Interviewer: The target is a DUF3067 family protein from unclassified Synechococcales. Its sequence: MTGQAFHQLMLGKWGRSYDVQLRKTQGKIFVQIMWKFWGQASYPRGLEAHLEHLTEVGNYIQALGMVESFQAAVSQAKGHPRIGKAISIPLDVDLGDRASEWMLND
The starting antibody Fv, heavy chain then light chain: VH: DVQLVESGGGLVQPGGSRKLSCSASGFTSSSGDSHWVRQAPEKGLEWVAYIMSIINLKYYADTVKGRFTISRDDPKNTLFLQMTSLRSEDTAMYYCVRGNSLSTKTPNLFWGQGTTLTVSS VL: DIVMTQATSSVPVTPGESVSISCRSSKSVPKLNGYPQLYWFLQRPGQSPQLLIYRVSSRASGVPDRFSGSGSGTAFTLTISRLEAEDVGVYYCMQDNLFLMTFGAGTKLELK

Here is the predicted structure of the unmutated complex.
Amino acid sequence: MTGQAFHQLMLGKWGRSYDVQLRKTQGKIFVQIMWKFWGQASYPRGLEAHLEHLTEVGNYIQALGMVESFQAAVSQAKGHPRIGKAISIPLDVDLGDRASEWMLND
Amino acid sequence: DVQLVESGGGLVQPGGSRKLSCSASGFTSSSGDSHWVRQAPEKGLEWVAYIMSIINLKYYADTVKGRFTISRDDPKNTLFLQMTSLRSEDTAMYYCVRGNSLSTKTPNLFWGQGTTLTVSS
Amino acid sequence: DIVMTQATSSVPVTPGESVSISCRSSKSVPKLNGYPQLYWFLQRPGQSPQLLIYRVSSRASGVPDRFSGSGSGTAFTLTISRLEAEDVGVYYCMQDNLFLMTFGAGTKLELK
Repeated sequence: MTGQAFHQLMLGKWGRSYDVQLRKTQGKIFVQIMWKFWGQASYPRGLEAHLEHLTEVGNYIQALGMVESFQAAVSQAKGHPRIGKAISIPLDVDLGDRASEWMLND
Repeated sequence: DVQLVESGGGLVQPGGSRKLSCSASGFTSSSGDSHWVRQAPEKGLEWVAYIMSIINLKYYADTVKGRFTISRDDPKNTLFLQMTSLRSEDTAMYYCVRGNSLSTKTPNLFWGQGTTLTVSS
Repeated sequence: DIVMTQATSSVPVTPGESVSISCRSSKSVPKLNGYPQLYWFLQRPGQSPQLLIYRVSSRASGVPDRFSGSGSGTAFTLTISRLEAEDVGVYYCMQDNLFLMTFGAGTKLELK
């Protein structure tokens, strides 16, 4: 998923393009949609840097095979990020026959 | 000036253990993902292990799975390969490789000079 | 699991000639943002590998323009025009499926 597509997905859903991060907890991978957004005075990234960051996260989502699932989860999400309360979207990764190759809880 | 320096090789008996290190300089901290790649004497390149910098996600080649562990010390900008249950087939030059082909900001893969592990009785 | 095949293990060469090295994959090489993740490396005698080409056809920093890459899907080619003596060594293709590097067995260029 390109940074442009990620940006437009969030703009279409919430009217704001939020900061995002990948997070691992308890052996699961999440994309966290944070409450800071591009264009906010306290947000440190300009548009180019923001799109590059979204591209980097989107590349990992694509490499995990989760682009369509993530897009659907964003579309179905209830509410928006609030100060101190991110929206956490699980990447419910099916590792299948390769599950032993993923060392998520090191 | 980007530099990767491997260390910790040498002679080890079969069944033994060894920890390799790779010190990096000239990189921004936490940027890029890291690999170990090995080359047996007179042989080609074989990928060994990978660590994803963002979430500490790890991958291993089937030939080393369960015996080798990749890890990082981010404050020291150092990559490790902990090896156990060593076999003669693990005899090789071990390279660390840094960079991430997925990142638009990391245009190249950088290789260290290697450290030699010899597993022999 | 992708297998990278370099069918030719050794090619005798003469400086000044053009040479092509082939690499085939058992499956289409994965794309990231539309770019196939296909790389070429040169390992000169006694040296660590050096990146030549990334994304099929992009030259790494400092790589002369006599090196060019091409191909798509499962078939890739590295071409060296006007070969120089310093170009001898072993050439490896590699695919990067985000987390898994898979190398070809290498193609050695050696002077006749």
Every structure and every effect on binding discussed here is computed, not measured, and may be mistaken.

Interviewer: Counting sequentially along each chain, the first mutant has three heavy-chain substitutions: serine in place of Asp33 in CDR-H1, and phenylalanine in place of Tyr50 and leucine in place of Ile55, both in CDR-H2. How does it fare?

Designer: It is expected to reduce affinity, so the baseline stays as it was. Neither model places the binder reliably enough to read contacts, so they can't explain the result or say which substitution matters.

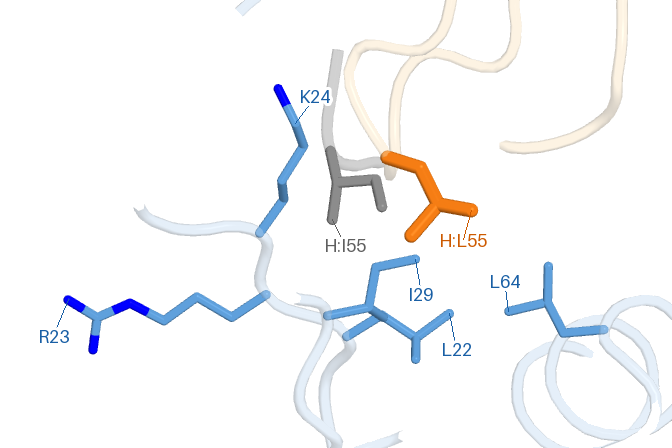
Leucine in place of heavy-chain Ile55, with the old side chain in gray, the new one in orange and target residues Leu22, Arg23, Lys24, Ile29 and Leu64 in blue. These views use one predicted model apiece and draw its polar contacts as dashes; the discussion ignores those that don't recur across predictions.

Interviewer: Next, tryptophan in place of heavy-chain Ile55, together with isoleucine in place of heavy-chain Leu102 in CDR-H3?

Designer: Predicted affinity is lower again, and neither substitution is kept. The first swaps a branched aliphatic side chain for a much bulkier aromatic one; the second only changes where the branch sits. With no dependable pose, the loss can't be assigned to either.

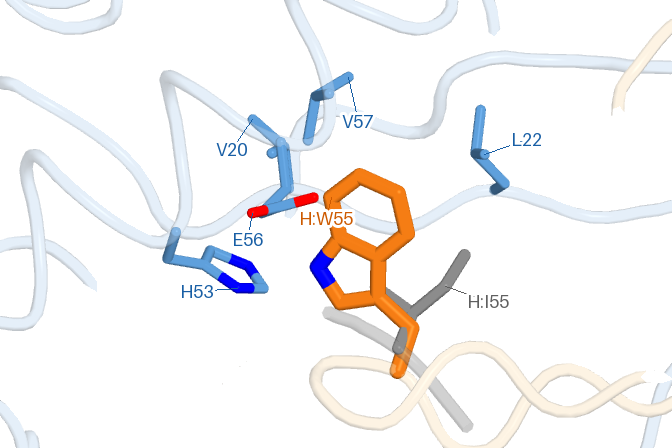
Tryptophan in place of heavy-chain Ile55, with the old binder laid onto the new pose and target residues Val20, Leu22, His53, Glu56 and Val57 drawn.

Interviewer: What about glutamate in place of heavy-chain Asp33, arginine in place of heavy-chain Ile55, and phenylalanine in place of light-chain Leu32 in CDR-L1?

Designer: This mutant, too, is predicted to bind less well than the baseline, which is unchanged. Glutamate keeps the negative charge at position 33 but is longer, while arginine puts a charge where a greasy side chain was. The contacts remain unreadable, so the cause stays open.

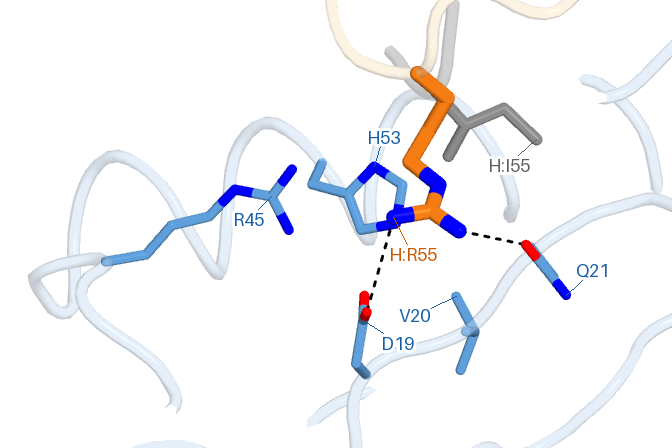
Arginine in place of heavy-chain Ile55, with the old binder laid onto the new pose and target residues Asp19, Val20, Gln21, Arg45 and His53 drawn.

Interviewer: And asparagine in place of heavy-chain Asp33, with nothing else changed?

Designer: Predicted affinity is lower, and Asp33 stays. Because this substitution is alone, the loss belongs to it. Asparagine is nearly the same size as aspartate but carries no charge, so the charge may matter here, though no trustworthy contact confirms that.

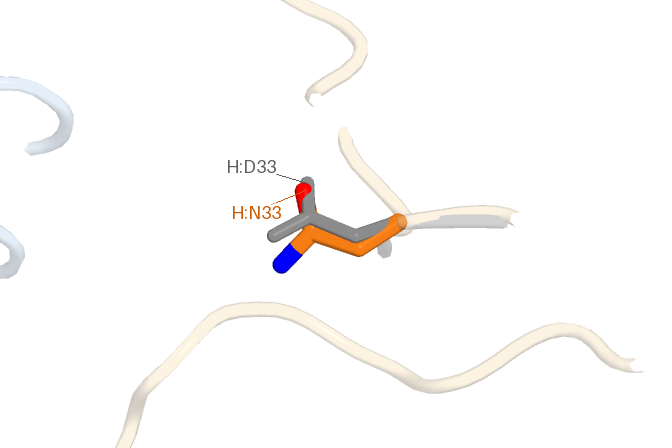
Asparagine in place of heavy-chain Asp33, with the old binder laid onto the new pose and no target residue close enough to be drawn.

Interviewer: Now two in CDR-H2 of the heavy chain: lysine in place of Ser53 and tryptophan in place of Tyr59.

Designer: This pair is expected to enhance affinity, and both substitutions join the baseline. In the new model, heavy-chain Trp59 lies against the target's Glu101 and Trp102, while Lys53 has no lasting contact. A large aromatic side chain plausibly suits a surface containing a tryptophan, but the old contacts are unknown and the two changes came together.

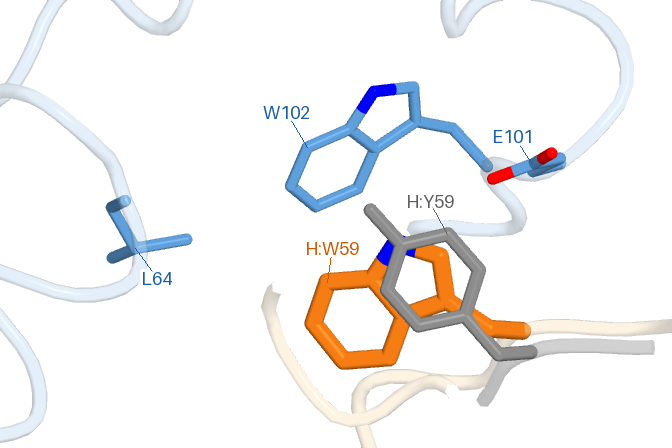
Tryptophan in place of heavy-chain Tyr59, with target residues Leu64, Glu101 and Trp102 drawn.

Interviewer: On that new baseline, tryptophan in place of heavy-chain Ile54, also in CDR-H2?

Designer: Predicted affinity is much higher, and Trp54 is carried forward. Ile54 touches the target's Leu22 and Tyr60; Trp54 keeps both and adds Glu56 and Val57. Nearby, heavy-chain Lys53 now forms a salt bridge with the target's Glu56. The likely reason is that the broader aromatic surface covers more of this largely nonpolar patch.

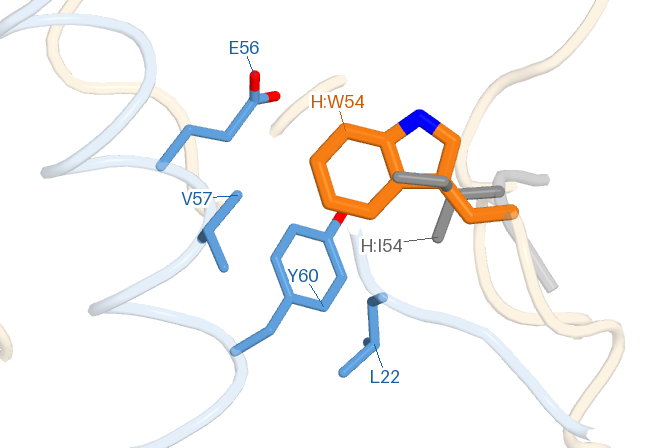
Tryptophan in place of heavy-chain Ile54, with target residues Leu22, Glu56, Val57 and Tyr60 drawn.

Interviewer: Then CDR-H3 of the heavy chain: valine in place of Leu102 and asparagine in place of Thr104?

Designer: Predicted affinity is essentially unchanged, so the baseline keeps Leu102 and Thr104. Leu102 packs against the target's Asn59 and Tyr60, and its backbone hydrogen-bonds to Asn59. Valine retains that bond but packs on Glu56 instead. Asn104 loses Thr104's contact with the target's Thr55, while light-chain Leu98 gains one with Tyr60. These gains and losses may roughly cancel.

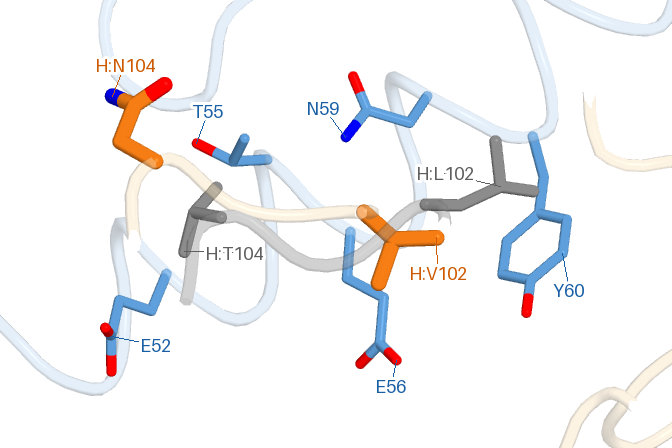
Valine in place of heavy-chain Leu102 and asparagine in place of heavy-chain Thr104, with target residues Glu52, Thr55, Glu56, Asn59 and Tyr60 drawn.

Interviewer: What of arginine in place of heavy-chain Lys58 in CDR-H2, with lysine in place of heavy-chain Asn100 in CDR-H3?

Designer: No real change is predicted, and neither is adopted. Lys58 has only a slight contact with the target's Glu101. Arg58 reaches the target's C-terminal end, packing on Leu104, hydrogen-bonding to its backbone and pairing with the charge of Asp106. Lys100 gives up Asn100's faint contact with Glu56. The contacts alone don't show why the new ones at position 58 bring no expected benefit.

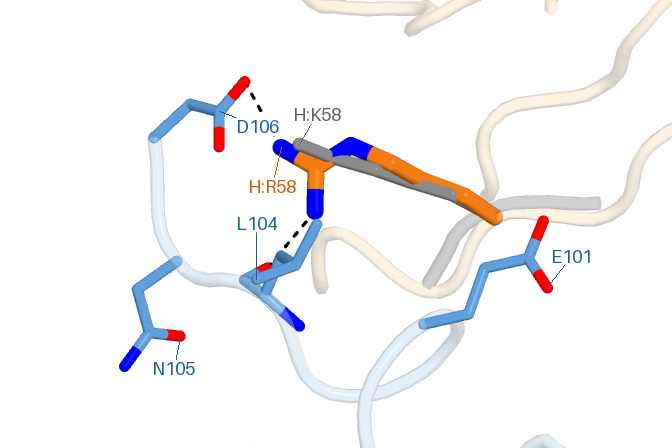
Arginine in place of heavy-chain Lys58, with target residues Glu101, Leu104, Asn105 and Asp106 drawn.

Interviewer: Next, tyrosine in place of heavy-chain Asp33 and phenylalanine in place of heavy-chain Leu102?

Designer: Predicted affinity is far lower, and the baseline stands. There, Asp33 hydrogen-bonds to the target's Tyr60 and packs on it, beside Leu102's contacts with Asn59 and Tyr60. With both aromatic side chains in place, the model no longer settles on a reliable pose. Their added bulk may not fit around Tyr60, but the pair can't be separated.

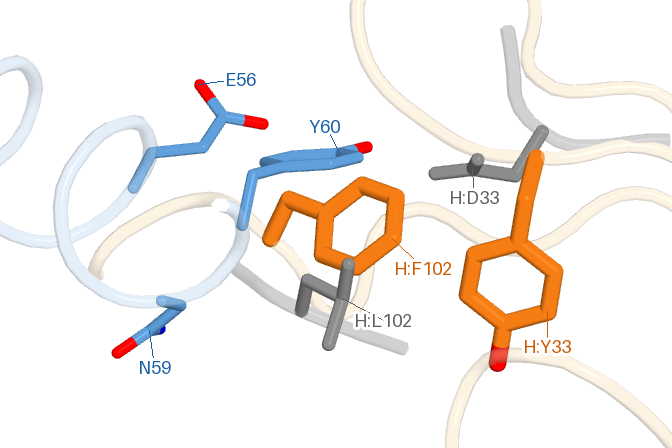
Tyrosine in place of heavy-chain Asp33 and phenylalanine in place of heavy-chain Leu102, with the mutant laid onto the earlier pose and target residues Glu56, Asn59 and Tyr60 drawn.

Interviewer: Three at once now: threonine in place of heavy-chain Lys58, proline in place of heavy-chain Thr104, and glycine in place of light-chain Leu98 in CDR-L3.

Designer: This mutant is expected to enhance affinity, and all three substitutions enter the baseline. Pro104 touches the target's Glu52, Thr55 and Glu56, where Thr104 met only Thr55. Thr58 makes no steady contact, and Gly98 gives up Leu98's packing on Ala63. The whole pose shifts as well: heavy-chain Leu102 gains Ala63, light-chain Pro30 gains Met103, and the backbone of heavy-chain Asn56 bonds to Lys24, while heavy-chain Ile55 loses Leu22. Pro104's wider contact may help, but no single substitution can claim the gain.

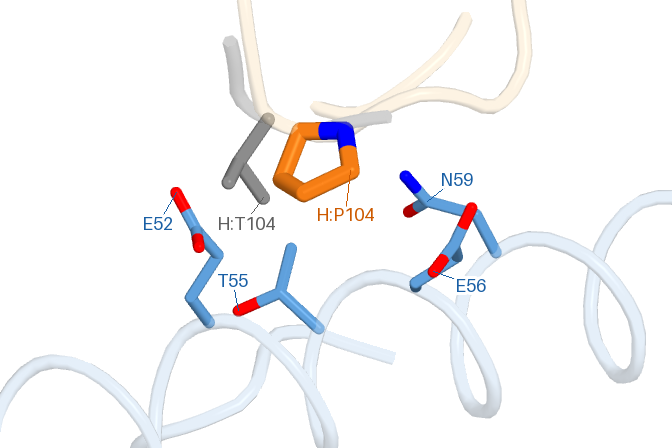
Proline in place of heavy-chain Thr104, with target residues Glu52, Thr55, Glu56 and Asn59 drawn.

Interviewer: And glycine in place of heavy-chain Ile55, valine in place of heavy-chain Leu57, and glutamine in place of light-chain Phe99 in CDR-L3?

Designer: Predicted affinity is much lower, so all three are dropped. In the baseline, Ile55 packs on the target's Arg23, Lys24 and Ile29, Leu57 on Ile29 and Leu95, and light-chain Phe99 on Ala63 and Leu64. The mutant has no dependable pose. Trimming or polarizing three greasy contacts probably weakens the interface, though their shares are unknown.

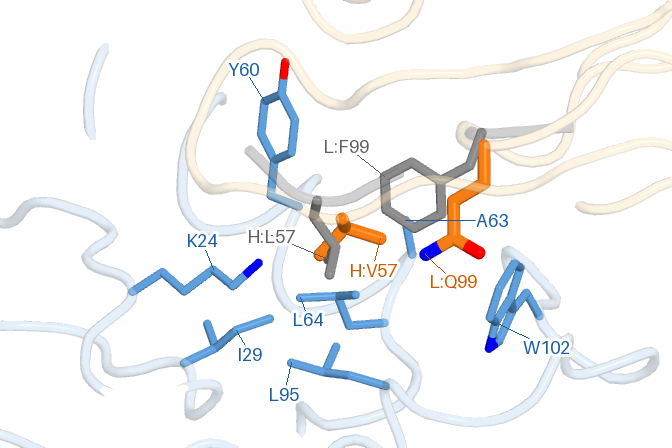
Valine in place of heavy-chain Leu57 and glutamine in place of light-chain Phe99, with the mutant laid onto the earlier pose and target residues Lys24, Ile29, Tyr60, Ala63, Leu64, Leu95 and Trp102 drawn.

Interviewer: How about serine in place of heavy-chain Asn56 in CDR-H2, with leucine in place of light-chain Phe99?

Designer: The predictions show no meaningful difference, and the baseline remains. Ser56 lacks the backbone bond to the target's Lys24, and Leu99 keeps Ala63 but not Leu64. Heavy-chain Met52 picks up Leu64, Lys53 packs on Tyr60 and Ile55 regains Leu22, while light-chain Pro30 loses Met103. The new contacts may offset the lost ones.

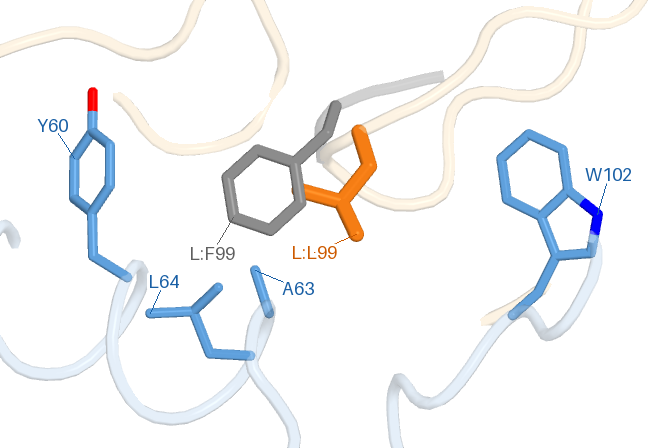
Leucine in place of light-chain Phe99, with target residues Tyr60, Ala63, Leu64 and Trp102 drawn.

Interviewer: Taken alone, what does serine in place of heavy-chain Asn56 do?

Designer: Predicted affinity barely moves, and Asn56 is retained. The bond to the target's Lys24 survives, which makes sense because it comes from the binder's backbone rather than the side chain being swapped. Heavy-chain Ile55 also touches Leu22.

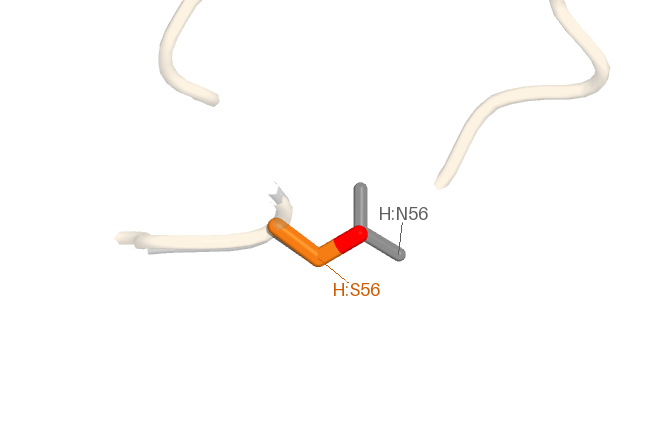
Serine in place of heavy-chain Asn56, with no target residue close enough to be drawn.

Interviewer: And leucine alone in place of light-chain Phe99?

Designer: Again, affinity is predicted to stay level, and Phe99 is kept. Leu99 leaves the target's Ala63 and Leu64 for Ser100. The Asn56 backbone bond to Lys24 and light-chain Pro30's contact with Met103 disappear, while heavy-chain Met52, Lys53 and Ile55 gain Leu64, Tyr60 and Leu22. Another nonpolar side chain seems tolerable here.

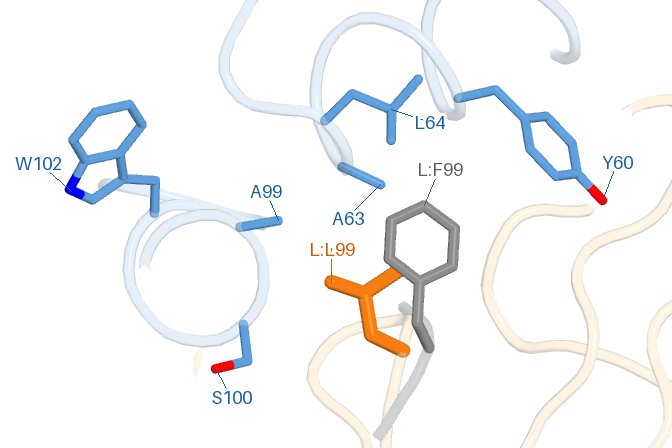
Leucine in place of light-chain Phe99, with target residues Tyr60, Ala63, Leu64, Ala99, Ser100 and Trp102 drawn.

Interviewer: Does tyrosine in place of light-chain Phe99 behave differently?

Designer: Not by the predictions: affinity is about equal, and the baseline holds. Tyr99 trades packing on the target's Ala63 and Leu64 for a hydrogen bond to the backbone of Ser100. Heavy-chain Lys53 and Ile55 gain Tyr60 and Leu22, but Asn56's bond to Lys24 is lost. The added polar group may roughly repay the lost packing.

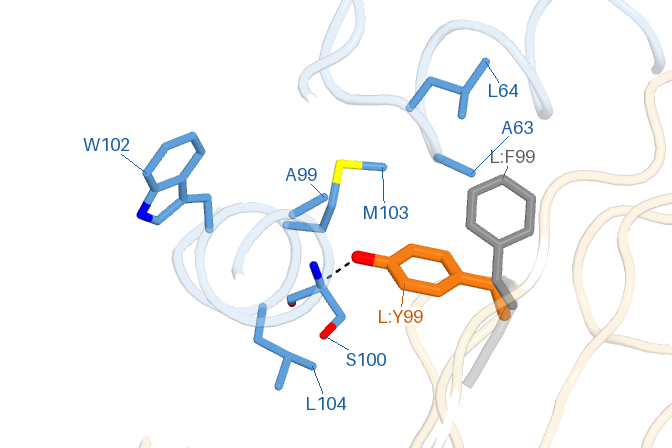
Tyrosine in place of light-chain Phe99, with target residues Ala63, Leu64, Ser100, Ala99, Trp102, Met103 and Leu104 drawn.

Interviewer: Next, aspartate in place of heavy-chain Lys53?

Designer: Predicted affinity is far lower, and Lys53 stays. Its salt bridge with the target's Glu56 vanishes, as do heavy-chain Asp33's packing on Tyr60 and light-chain Pro30's on Met103. As the only substitution, it carries the loss itself: a negative charge near Glu56 most likely repels where lysine attracts.

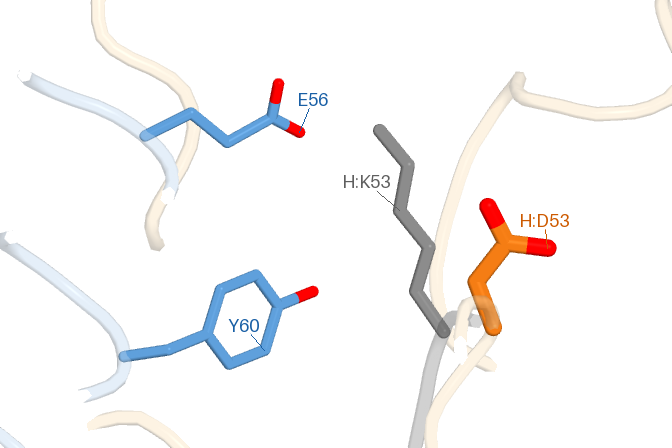
Aspartate in place of heavy-chain Lys53, with target residues Glu56 and Tyr60 drawn.

Interviewer: Which design ends up on top?

Designer: The mutant that brought in Thr58, Pro104 and light-chain Gly98, on top of heavy-chain Lys53, Trp54 and Trp59. Its predicted affinity is far higher than the starting design's, with moderate confidence in the modelled interface. Its sequence: VH: DVQLVESGGGLVQPGGSRKLSCSASGFTSSSGDSHWVRQAPEKGLEWVAYIMKWINLTWYADTVKGRFTISRDDPKNTLFLQMTSLRSEDTAMYYCVRGNSLSPKTPNLFWGQGTTLTVSS VL: DIVMTQATSSVPVTPGESVSISCRSSKSVPKLNGYPQLYWFLQRPGQSPQLLIYRVSSRASGVPDRFSGSGSGTAFTLTISRLEAEDVGVYYCMQDNGFLMTFGAGTKLELK

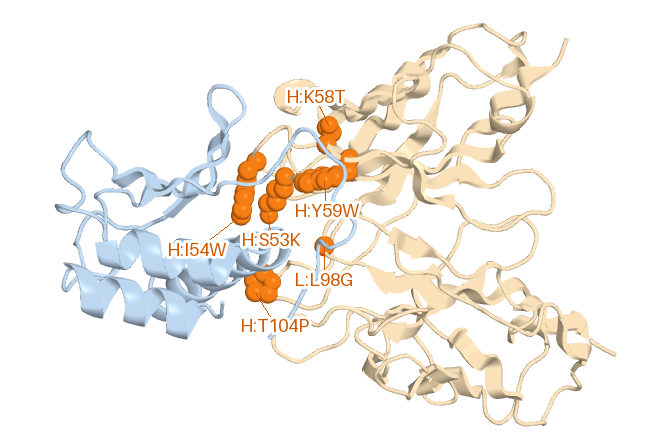
The whole final complex, with the target in pale blue, the binder in pale orange and the side chains that differ from the start as orange spheres.

Interviewer: So what does this target want from a binder?

Designer: The predictions favor a heavy-chain CDR-H2 that is mostly greasy, with one well-placed positive charge. Position 54 wants a broad aromatic: tryptophan, spanning the target's Leu22, Glu56, Val57 and Tyr60, is the clearest single gain. Position 53 wants lysine facing Glu56, and an acid there should be avoided. Tryptophan at 59 looks favorable beside the target's Trp102, though it arrived with Lys53.

At position 55, isoleucine is the safest choice: leucine, tryptophan, arginine and glycine all appear in weaker mutants, but never alone. Leu57 also deserves caution, since valine was tried only in a poor combination. At 56 the side chain seems to matter little.

In CDR-H1, keep Asp33, which meets the target's Tyr60; even asparagine is predicted to cost affinity. In CDR-H3, Leu102 supplies nonpolar packing. Valine, tried alongside Asn104, looks tolerable, while phenylalanine is doubtful because it was tested only with Tyr33. Pro104 is promising but unproven alone. Lys105, never varied, pairs with the target's Glu52.

On the light chain, position 99 accepts phenylalanine, leucine or tyrosine; glutamine is uncertain. Pro30, Leu32 and Asn33 add contacts at the edge, with only Leu32 varied, and never by itself.